# Reading side-chain edits in a nanobody against a HEAT repeat protein

The starting design is a nanobody (VHH) that sits against a mostly helical surface of a HEAT repeat-containing protein from *Micromonospora*. All structures and binding outcomes here are computed predictions, not measurements.

Target sequence: MQDPDPGLLATITAASSPRWSDRAKAGHDLARRAERDDIAELLLRLLLDEHDTAVTDATSHALLQRDDTHGVRLIAQAVAGANDEQLDHLYAALGQHLLPDGPTDRFITLCSQLIQDPNPTVRNGTQRLLTWIKPWAPSA

Starting nanobody: QLQLVESGGGLVQAGGSMRLSCAASRNSRGDFMGWHRQAPGKQRELVAKILFGWIGYADSVKGRFTISRDNTKNTVYLQMNSLKVEDTAVYYCAAADMYENEVYWGQGTQVTVSS

This is the structural model for those sequences.
Amino acid sequence: MQDPDPGLLATITAASSPRWSDRAKAGHDLARRAERDDIAELLLRLLLDEHDTAVTDATSHALLQRDDTHGVRLIAQAVAGANDEQLDHLYAALGQHLLPDGPTDRFITLCSQLIQDPNPTVRNGTQRLLTWIKPWAPSA
Amino acid sequence: QLQLVESGGGLVQAGGSMRLSCAASRNSRGDFMGWHRQAPGKQRELVAKILFGWIGYADSVKGRFTISRDNTKNTVYLQMNSLKVEDTAVYYCAAADMYENEVYWGQGTQVTVSS
């Protein structure tokens, strides 16, 4: 049984709207529910929106603001499956979140919790994120 | 495959200035370019970075070093002023390619600061 909240149901419906602005708002609003498997699946689709990377932008920014493994796990999955344009937007969102003095050490710690994730797509995406961060993360 | 070529190193007196250049063989779409250095007997350390237009420096070089980039030439620069003997190191250029999931390094250029 899904959450009976009428506002949540409307937001889930908006995630499939033909209007990119509705899908972008849905990605933003659903991010706080990313720990639910059904919502996480919607969020991954929005991160990899087939029609507009503005949806990718809104969804990735909101997921990164969670500062937890649920958000980072979805970003890792998206990075593993993204095309080049989507990658540009995902990594731009990461840069915006982490720089100049953002939570890079925390992000690396969250990635370390995902290296052994049972999902091989999550492991692959996590390794990609760690490889990307390595040359510019400060040495501790 | 991305190739990075550093130039501009050499011998300089303490208090002097030097500019390093790093030319990339093609556009790096990972939007990271930066400089590391490795002094004898020490670990390689990040000196300066440009990532998505954001600029960062190691504490030991803040106020003395300036990183910049000319995207039309695929080149990143490190202007080093008020050089100290402890800045003596091999300086390496680095760039990331997120599409190939690779990090590329130059062969390094020696900077020697004499007292």
């Amino acid at each position: 049984m899904q959450d009976p909240d009428p506002g949540l149901l409307a937001t889930i419906t908006a995630a499939s709207s033909p209007r990119w602005s509705d899908r972008a708002k849905a990605g933003h609003d659903l991010a706080r529910r990313a720990e639910r498997d059904d919502i996480a699946e919607l969020l991954l689709r929005l991160l990899l929106d087939e029609h507009d990377t503005a949806v990718t932008d809104a969804t990735s920014h909101a997921l990164l603001q969670r500062d937890d493994t649920h958000g980072v796990r979805l970003i890792a999955q998206a990075v593993a499956g993204a095309n080049d344009e989507q990658l540009d937007h995902l990594y731009a969102a990461l840069g915006q979140h982490l720089l100049p003095d953002g939570p890079t050490d925390r992000f690396i710690t969250l990635c370390s919790q995902l290296i052994q994730d049972p999902n091989p797509t999550v492991r692959n995406g996590t390794q990609r994120l760690l490889t990307w961060i390595k040359p510019w993360a400060p040495s501790a | 495959q991305l190739q990075l070529v550093e130039s501009g190193g050499g011998l300089v007196q303490a208090g002097g200035s030097m500019r390093l250049s790093c030319a990339a063989s093609r556009n790096s779409r990972g939007d990271f370019m930066g400089w590391h250095r490795q002094a004898p007997g020490k670990q390689r350390e990040l000196v300066a970075k440009i990532l998505f237009g954001w600029i960062g420096y190691a504490d030991s070089v803040k106020g003395r070093f300036t990183i910049s980039r000319d995207n039309t030439k695929n080149t990143v620069y490190l202007q080093m002023n008020s050089l100290k003997v402890e800045d003596t190191a091999v300086y390496y250029c680095a760039a990331a390619d997120m599409y190939e999931n690779e990090v590329y390094w130059g062969q390094g250029t020696q900077v020697t600061v004499s007292s």

Numbering runs sequentially along each chain, not by an antibody scheme. The binder's Phe32, Leu46, Lys49 and Leu51 gather around target Trp136, while its His36 and Lys49 hydrogen-bond to the target backbone there. CDR2 also covers target residues from Tyr91 to Pro100. In CDR3, Tyr99 hydrogen-bonds to target Asp88. Each variant is made from, and compared with, the best design so far, called the template.

## Asn101 to Asp

Binder Asn101, in CDR3, rests against target Arg128 and Thr131. Following the edit to Asp, the nanobody is predicted to bind much more weakly, and it has no reliable placement. An acid beside arginine looks attractive, but the cost of partly burying a charge may outweigh that attraction.

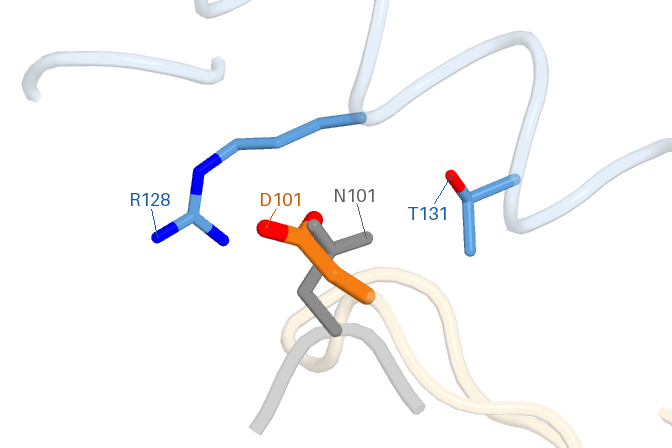
Asn101 to Asp is laid onto the template's pose, with the old side chain gray, the new one orange, and target Arg128 and Thr131 blue. Throughout, dashed lines are the polar contacts of just the one model drawn; the text follows the consensus of the predictions, so the two can differ.

## Phe52 to Leu

This edit shrinks CDR2's Phe52, which touches target Tyr91, Ala92, Gly95 and Trp132. The computed result is no net effect, so the template stays. Leucine keeps only Trp132, and binder Lys49 loses its hydrogen bond, while binder Val103 gains target Thr131. The ring appears dispensable.

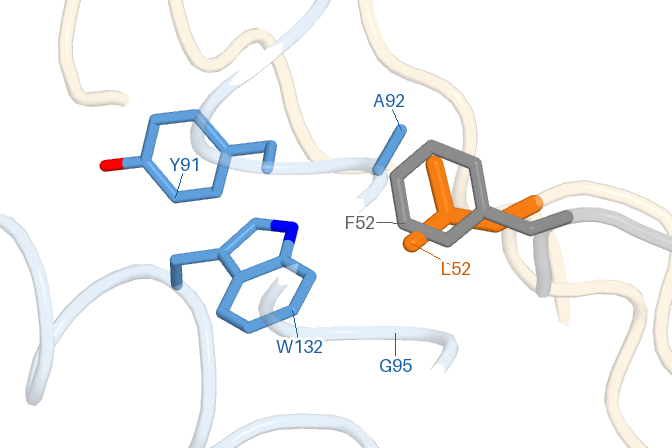
Phe52 to Leu is shown with target Tyr91, Ala92, Gly95 and Trp132.

## Arg29 to Ser, Leu51 to Val and Phe52 to Pro

CDR1's Arg29 grazes target Asp84. In CDR2, Leu51 meets target Leu99, Trp132 and Trp136, and Phe52 covers the patch around target Ala92. Carrying all three edits, the nanobody is expected to be a far weaker binder than the template. Its position becomes uncertain. Proline may distort CDR2, though the edits cannot be separated.

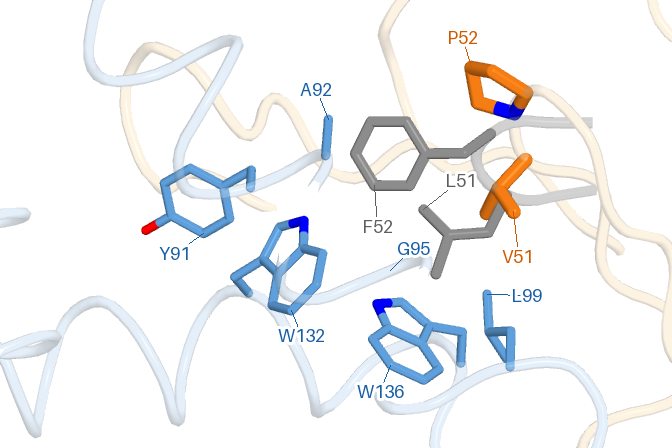
Phe52 to Pro and Leu51 to Val are laid onto the template's pose near target Tyr91, Leu99, Trp132 and Trp136.

## Phe32 to Leu

CDR1's Phe32 lies against target Pro135 and Trp136. With leucine here, the prediction comes out far ahead, and this variant becomes the template. The pose shifts, and Leu32 reaches target Leu99, Trp132 and Trp136. Binder His36, Lys49 and Trp54 gain contacts, while Leu51 and Phe52 lose some. The smaller side chain probably lets the surfaces settle together better.

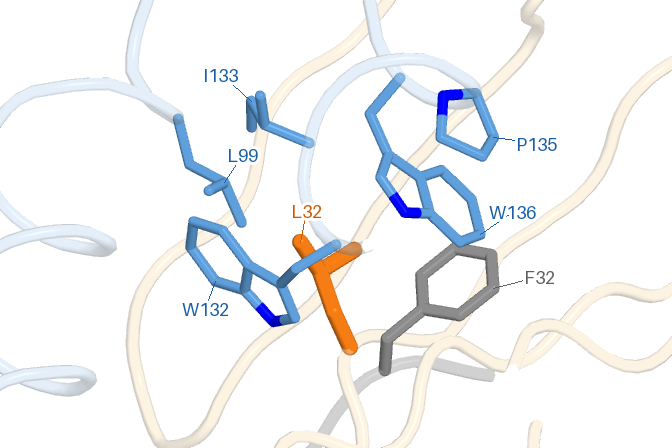
Phe32 to Leu is shown with target Leu99, Trp132, Pro135 and Trp136.

## Phe52 to Met and Tyr99 to Trp

Binder Phe52 now touches target Ala92, while binder Tyr99 meets target Asp84 and Leu87 and hydrogen-bonds to Asp88. The variant is predicted to lower affinity sharply. Both replacements keep the packing, but the bond to Asp88 disappears. Losing the tyrosine hydroxyl is a plausible cause, although methionine may contribute.

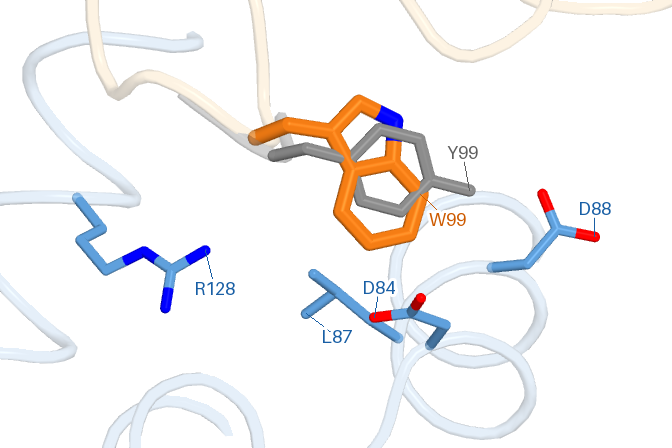
Tyr99 to Trp is shown with target Asp84, Leu87, Asp88 and Arg128.

## Phe52 to Tyr and Ile55 to Leu

In CDR2, Phe52 contacts target Ala92, and Ile55 skims target Leu99 and Pro100. Following these edits, modelled binding is about as strong as before, and neither is kept. The contacts are unchanged, suggesting room for conservative swaps.

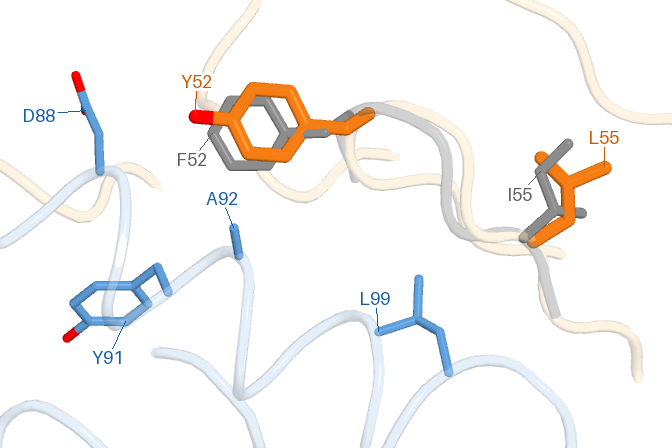
Phe52 to Tyr and Ile55 to Leu appear with target Asp88, Tyr91, Ala92 and Leu99.

## Ala94 to Val

This edit enlarges Ala94, which sits at the base of CDR3 against target Trp136. Predicted binding is impaired. Valine still touches Trp136, but binder Lys49 loses its hydrogen bond to that residue's backbone, perhaps because the extra bulk nudges it away.

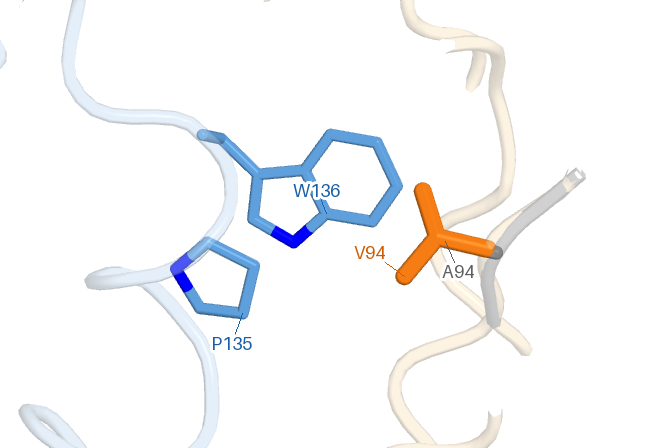
Ala94 to Val is shown with target Pro135 and Trp136.

## Asn101 to Thr

Binder Asn101 still lies beside target Arg128 and Thr131. Carrying threonine, the nanobody is expected to be a weaker binder than the template. The same neighbors remain, so the contacts do not explain the loss.

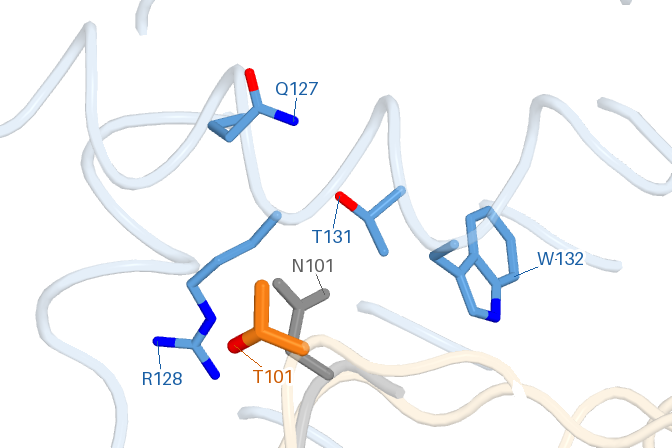
Asn101 to Thr is shown with target Gln127, Arg128, Thr131 and Trp132.

## Leu32 to Lys, Leu51 to Ile and Met98 to Ile

Binder Leu32 nestles among target Leu99, Trp132 and Trp136, and binder Leu51 also touches Trp132. CDR3's Met98 meets target Leu87 and Tyr91, and its backbone hydrogen-bonds to target Arg128. In the prediction, this variant falls far behind the template. No dependable binding geometry emerges. Burying lysine among hydrophobic groups is a likely penalty, but either isoleucine could share the blame.

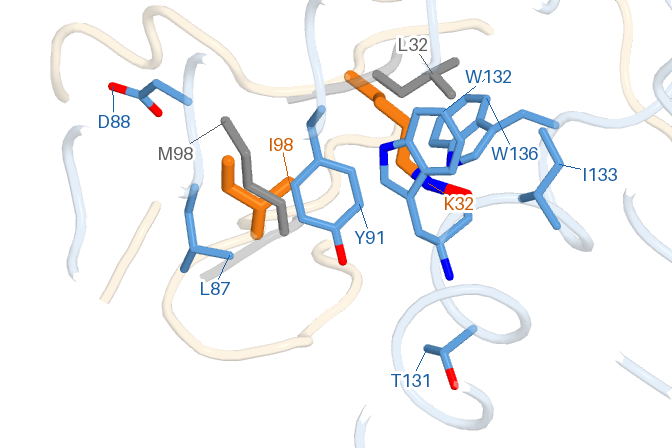
Met98 to Ile and Leu32 to Lys appear with target Leu87, Tyr91, Trp132 and Trp136.

## Gly34 to Met, Trp54 to Gln and Val103 to Ser

CDR1's Gly34 lies just within reach of target Trp136. CDR2's Trp54 covers target Gly95, Gln96 and Leu99, and CDR3's Val103 meets target Thr131 and Pro135. Together the edits are computed to lower affinity greatly, and the nanobody cannot be placed with confidence. Crowding at position 34 or lost hydrophobic surface could be responsible.

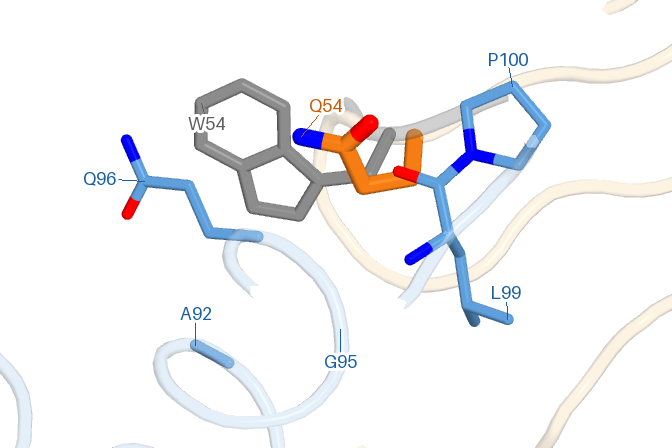
Trp54 to Gln is shown with target Gly95, Gln96, Leu99 and Pro100.

## Leu32 to Phe and Gly34 to Val

Binder Leu32 contacts target Leu99, Trp132 and Trp136, the last of which binder Gly34 brushes. Following both edits, predicted binding is much weaker. Phe32 misses Leu99, and Val34 meets target Pro135. Binder His36 and Ala94 lose Trp136, and the Lys49 hydrogen bond goes too. Added bulk probably disrupts this pocket. That fits the earlier preference for leucine, though valine's share is unknown.

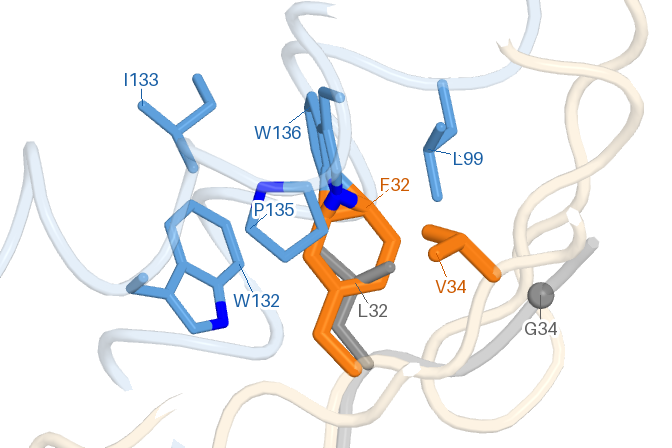
Leu32 to Phe and Gly34 to Val appear with target Leu99, Trp132, Pro135 and Trp136.

## Trp54 to Asn

This edit removes the large ring of binder Trp54 from target Gly95, Gln96 and Leu99. Modelled binding shows no net change, and the template stays. Asparagine reaches the same residues, which suggests that this spot does not need an aromatic group.

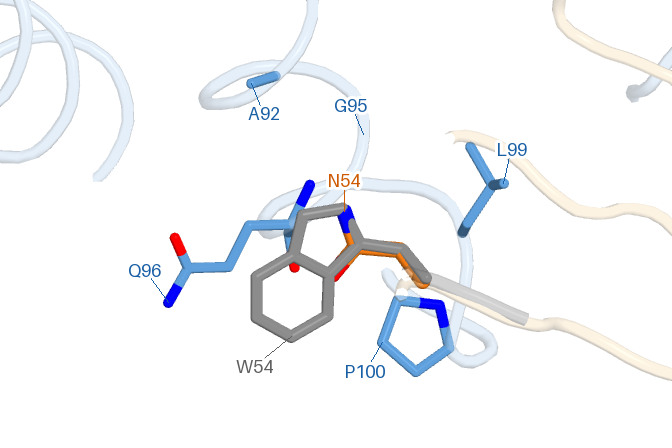
Trp54 to Asn is shown with target Gly95, Gln96, Leu99 and Pro100.

## Ile50 to Met

CDR2's Ile50 makes only glancing contact with target Leu99. With methionine, the nanobody is expected to bind less well than the template. The contact stays marginal, and binder Leu51 even gains target Tyr91, leaving the decline unexplained.

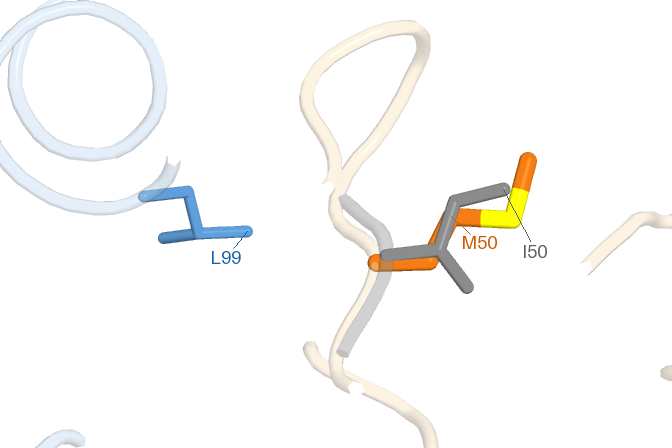
Ile50 to Met is shown with target Leu99.

## Ala96 to Ser and Met98 to Tyr

In CDR3, Ala96 touches target Trp132 and Trp136, while Met98 lies against target Leu87 and Tyr91. The pair is predicted to come out ahead, and both edits enter the template.

Ser96 hydrogen-bonds to Trp136 and to the backbone of Trp132. Tyr98 keeps methionine's contacts, reaches Trp132 and hydrogen-bonds to target Asp88, although binder Tyr99 loses Leu87. The new hydroxyls plausibly help by satisfying polar groups within a packed surface, but neither can be credited alone.

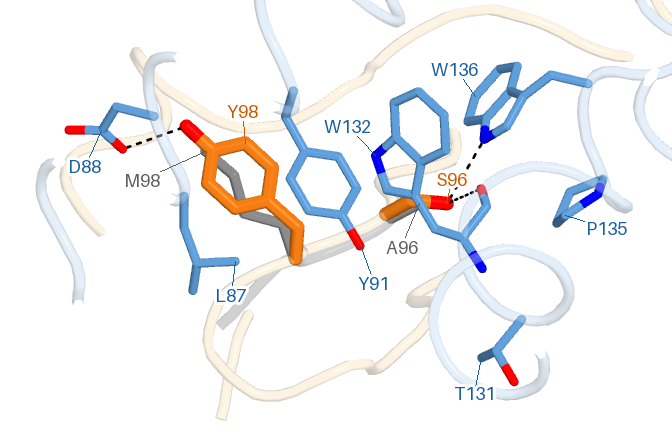
Met98 to Tyr and Ala96 to Ser appear with target Asp88, Tyr91, Trp132 and Trp136.

## Gly56 to Leu

CDR2's Gly56 scarcely reaches target Leu99. The leucine variant is predicted to reduce affinity severely. It only brushes target Leu99 and Asp101, so contacts explain little. Glycine may permit a backbone shape or close approach that leucine cannot.

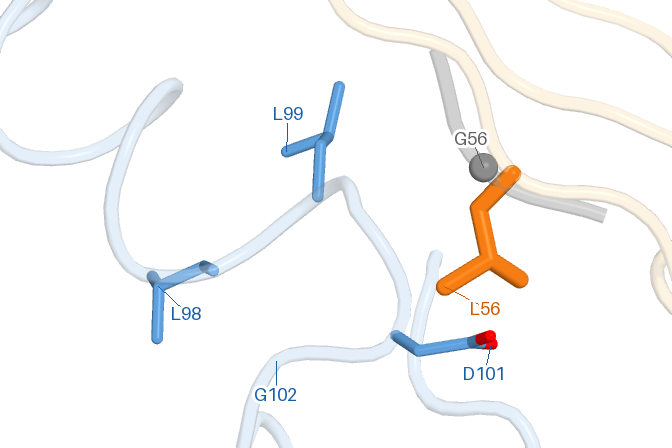
Gly56 to Leu is shown with target Leu98, Leu99, Asp101 and Gly102.

## Gly30 to Asn, Leu51 to Phe and Ile55 to Phe

CDR1's Gly30 has no consistent partner on the target. Binder Leu51 touches target Trp132, and binder Ile55 skims target Leu99 and Pro100. Following these edits, the nanobody is predicted to bind more strongly, and all three are kept.

Phe51 spans target Tyr91, Gly95, Leu99 and Trp132, whereas Asn30 only grazes target Asp88 and Phe55 stays peripheral. Binder His36 and Trp54 gain contacts, and Leu32 gives up Leu99. Broader packing by Phe51 is a reasonable explanation, though no variant isolates it.

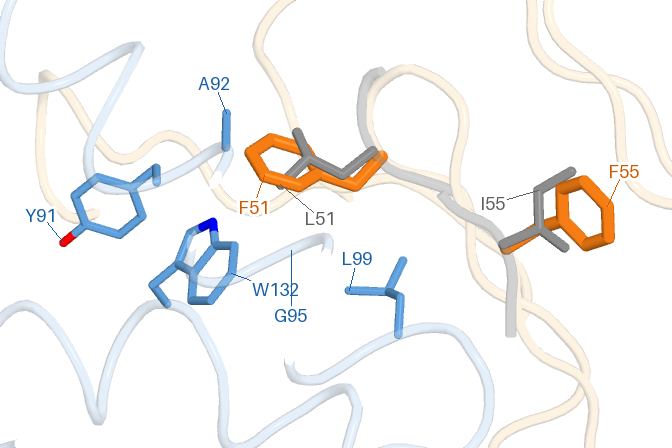
Leu51 to Phe and Ile55 to Phe appear with target Tyr91, Gly95, Leu99 and Trp132.

## The resulting design

The best design overall carries Gly30 to Asn, Phe32 to Leu, Leu51 to Phe, Ile55 to Phe, Ala96 to Ser and Met98 to Tyr. Its predicted binding is far better than the start's. The interface is confidently modelled and includes a salt bridge from framework Lys62 to target Asp101.

Final nanobody: QLQLVESGGGLVQAGGSMRLSCAASRNSRNDLMGWHRQAPGKQRELVAKIFFGWFGYADSVKGRFTISRDNTKNTVYLQMNSLKVEDTAVYYCAASDYYENEVYWGQGTQVTVSS

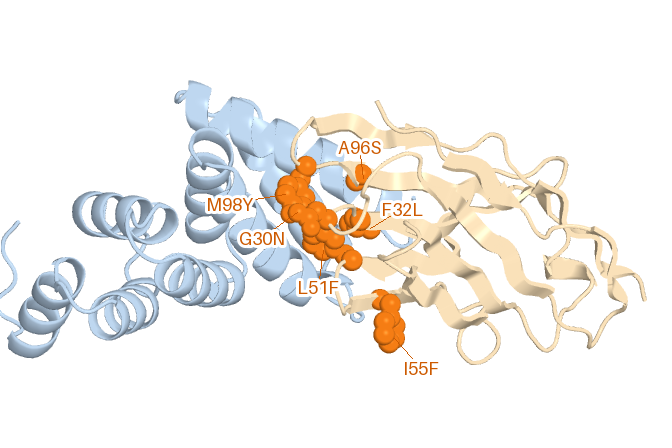
The whole complex shows the target in pale blue and the binder in pale orange, with side chains that differ from the start as orange spheres.

## What this target wants from a binder

The predictions favor a close, uncrowded fit around target Trp132 and Trp136. On the binder, that means leucine at 32, alanine at 94 and probably glycine at 34, with His36 and Lys49 bonding to the target backbone. They also favor Phe51 across the neighboring hydrophobic patch and hydroxyls at 96, 98 and 99, with both tyrosines reaching target Asp88, although this evidence comes from combined edits.

Binder positions 52, 54 and 55 tolerate some substitution, while Ile50, Gly56 and Asn101 fare better than the replacements tried. The predictions argue against excess bulk around target Trp136, an acid at binder position 101 and, less certainly, a charge at 32 or proline at 52.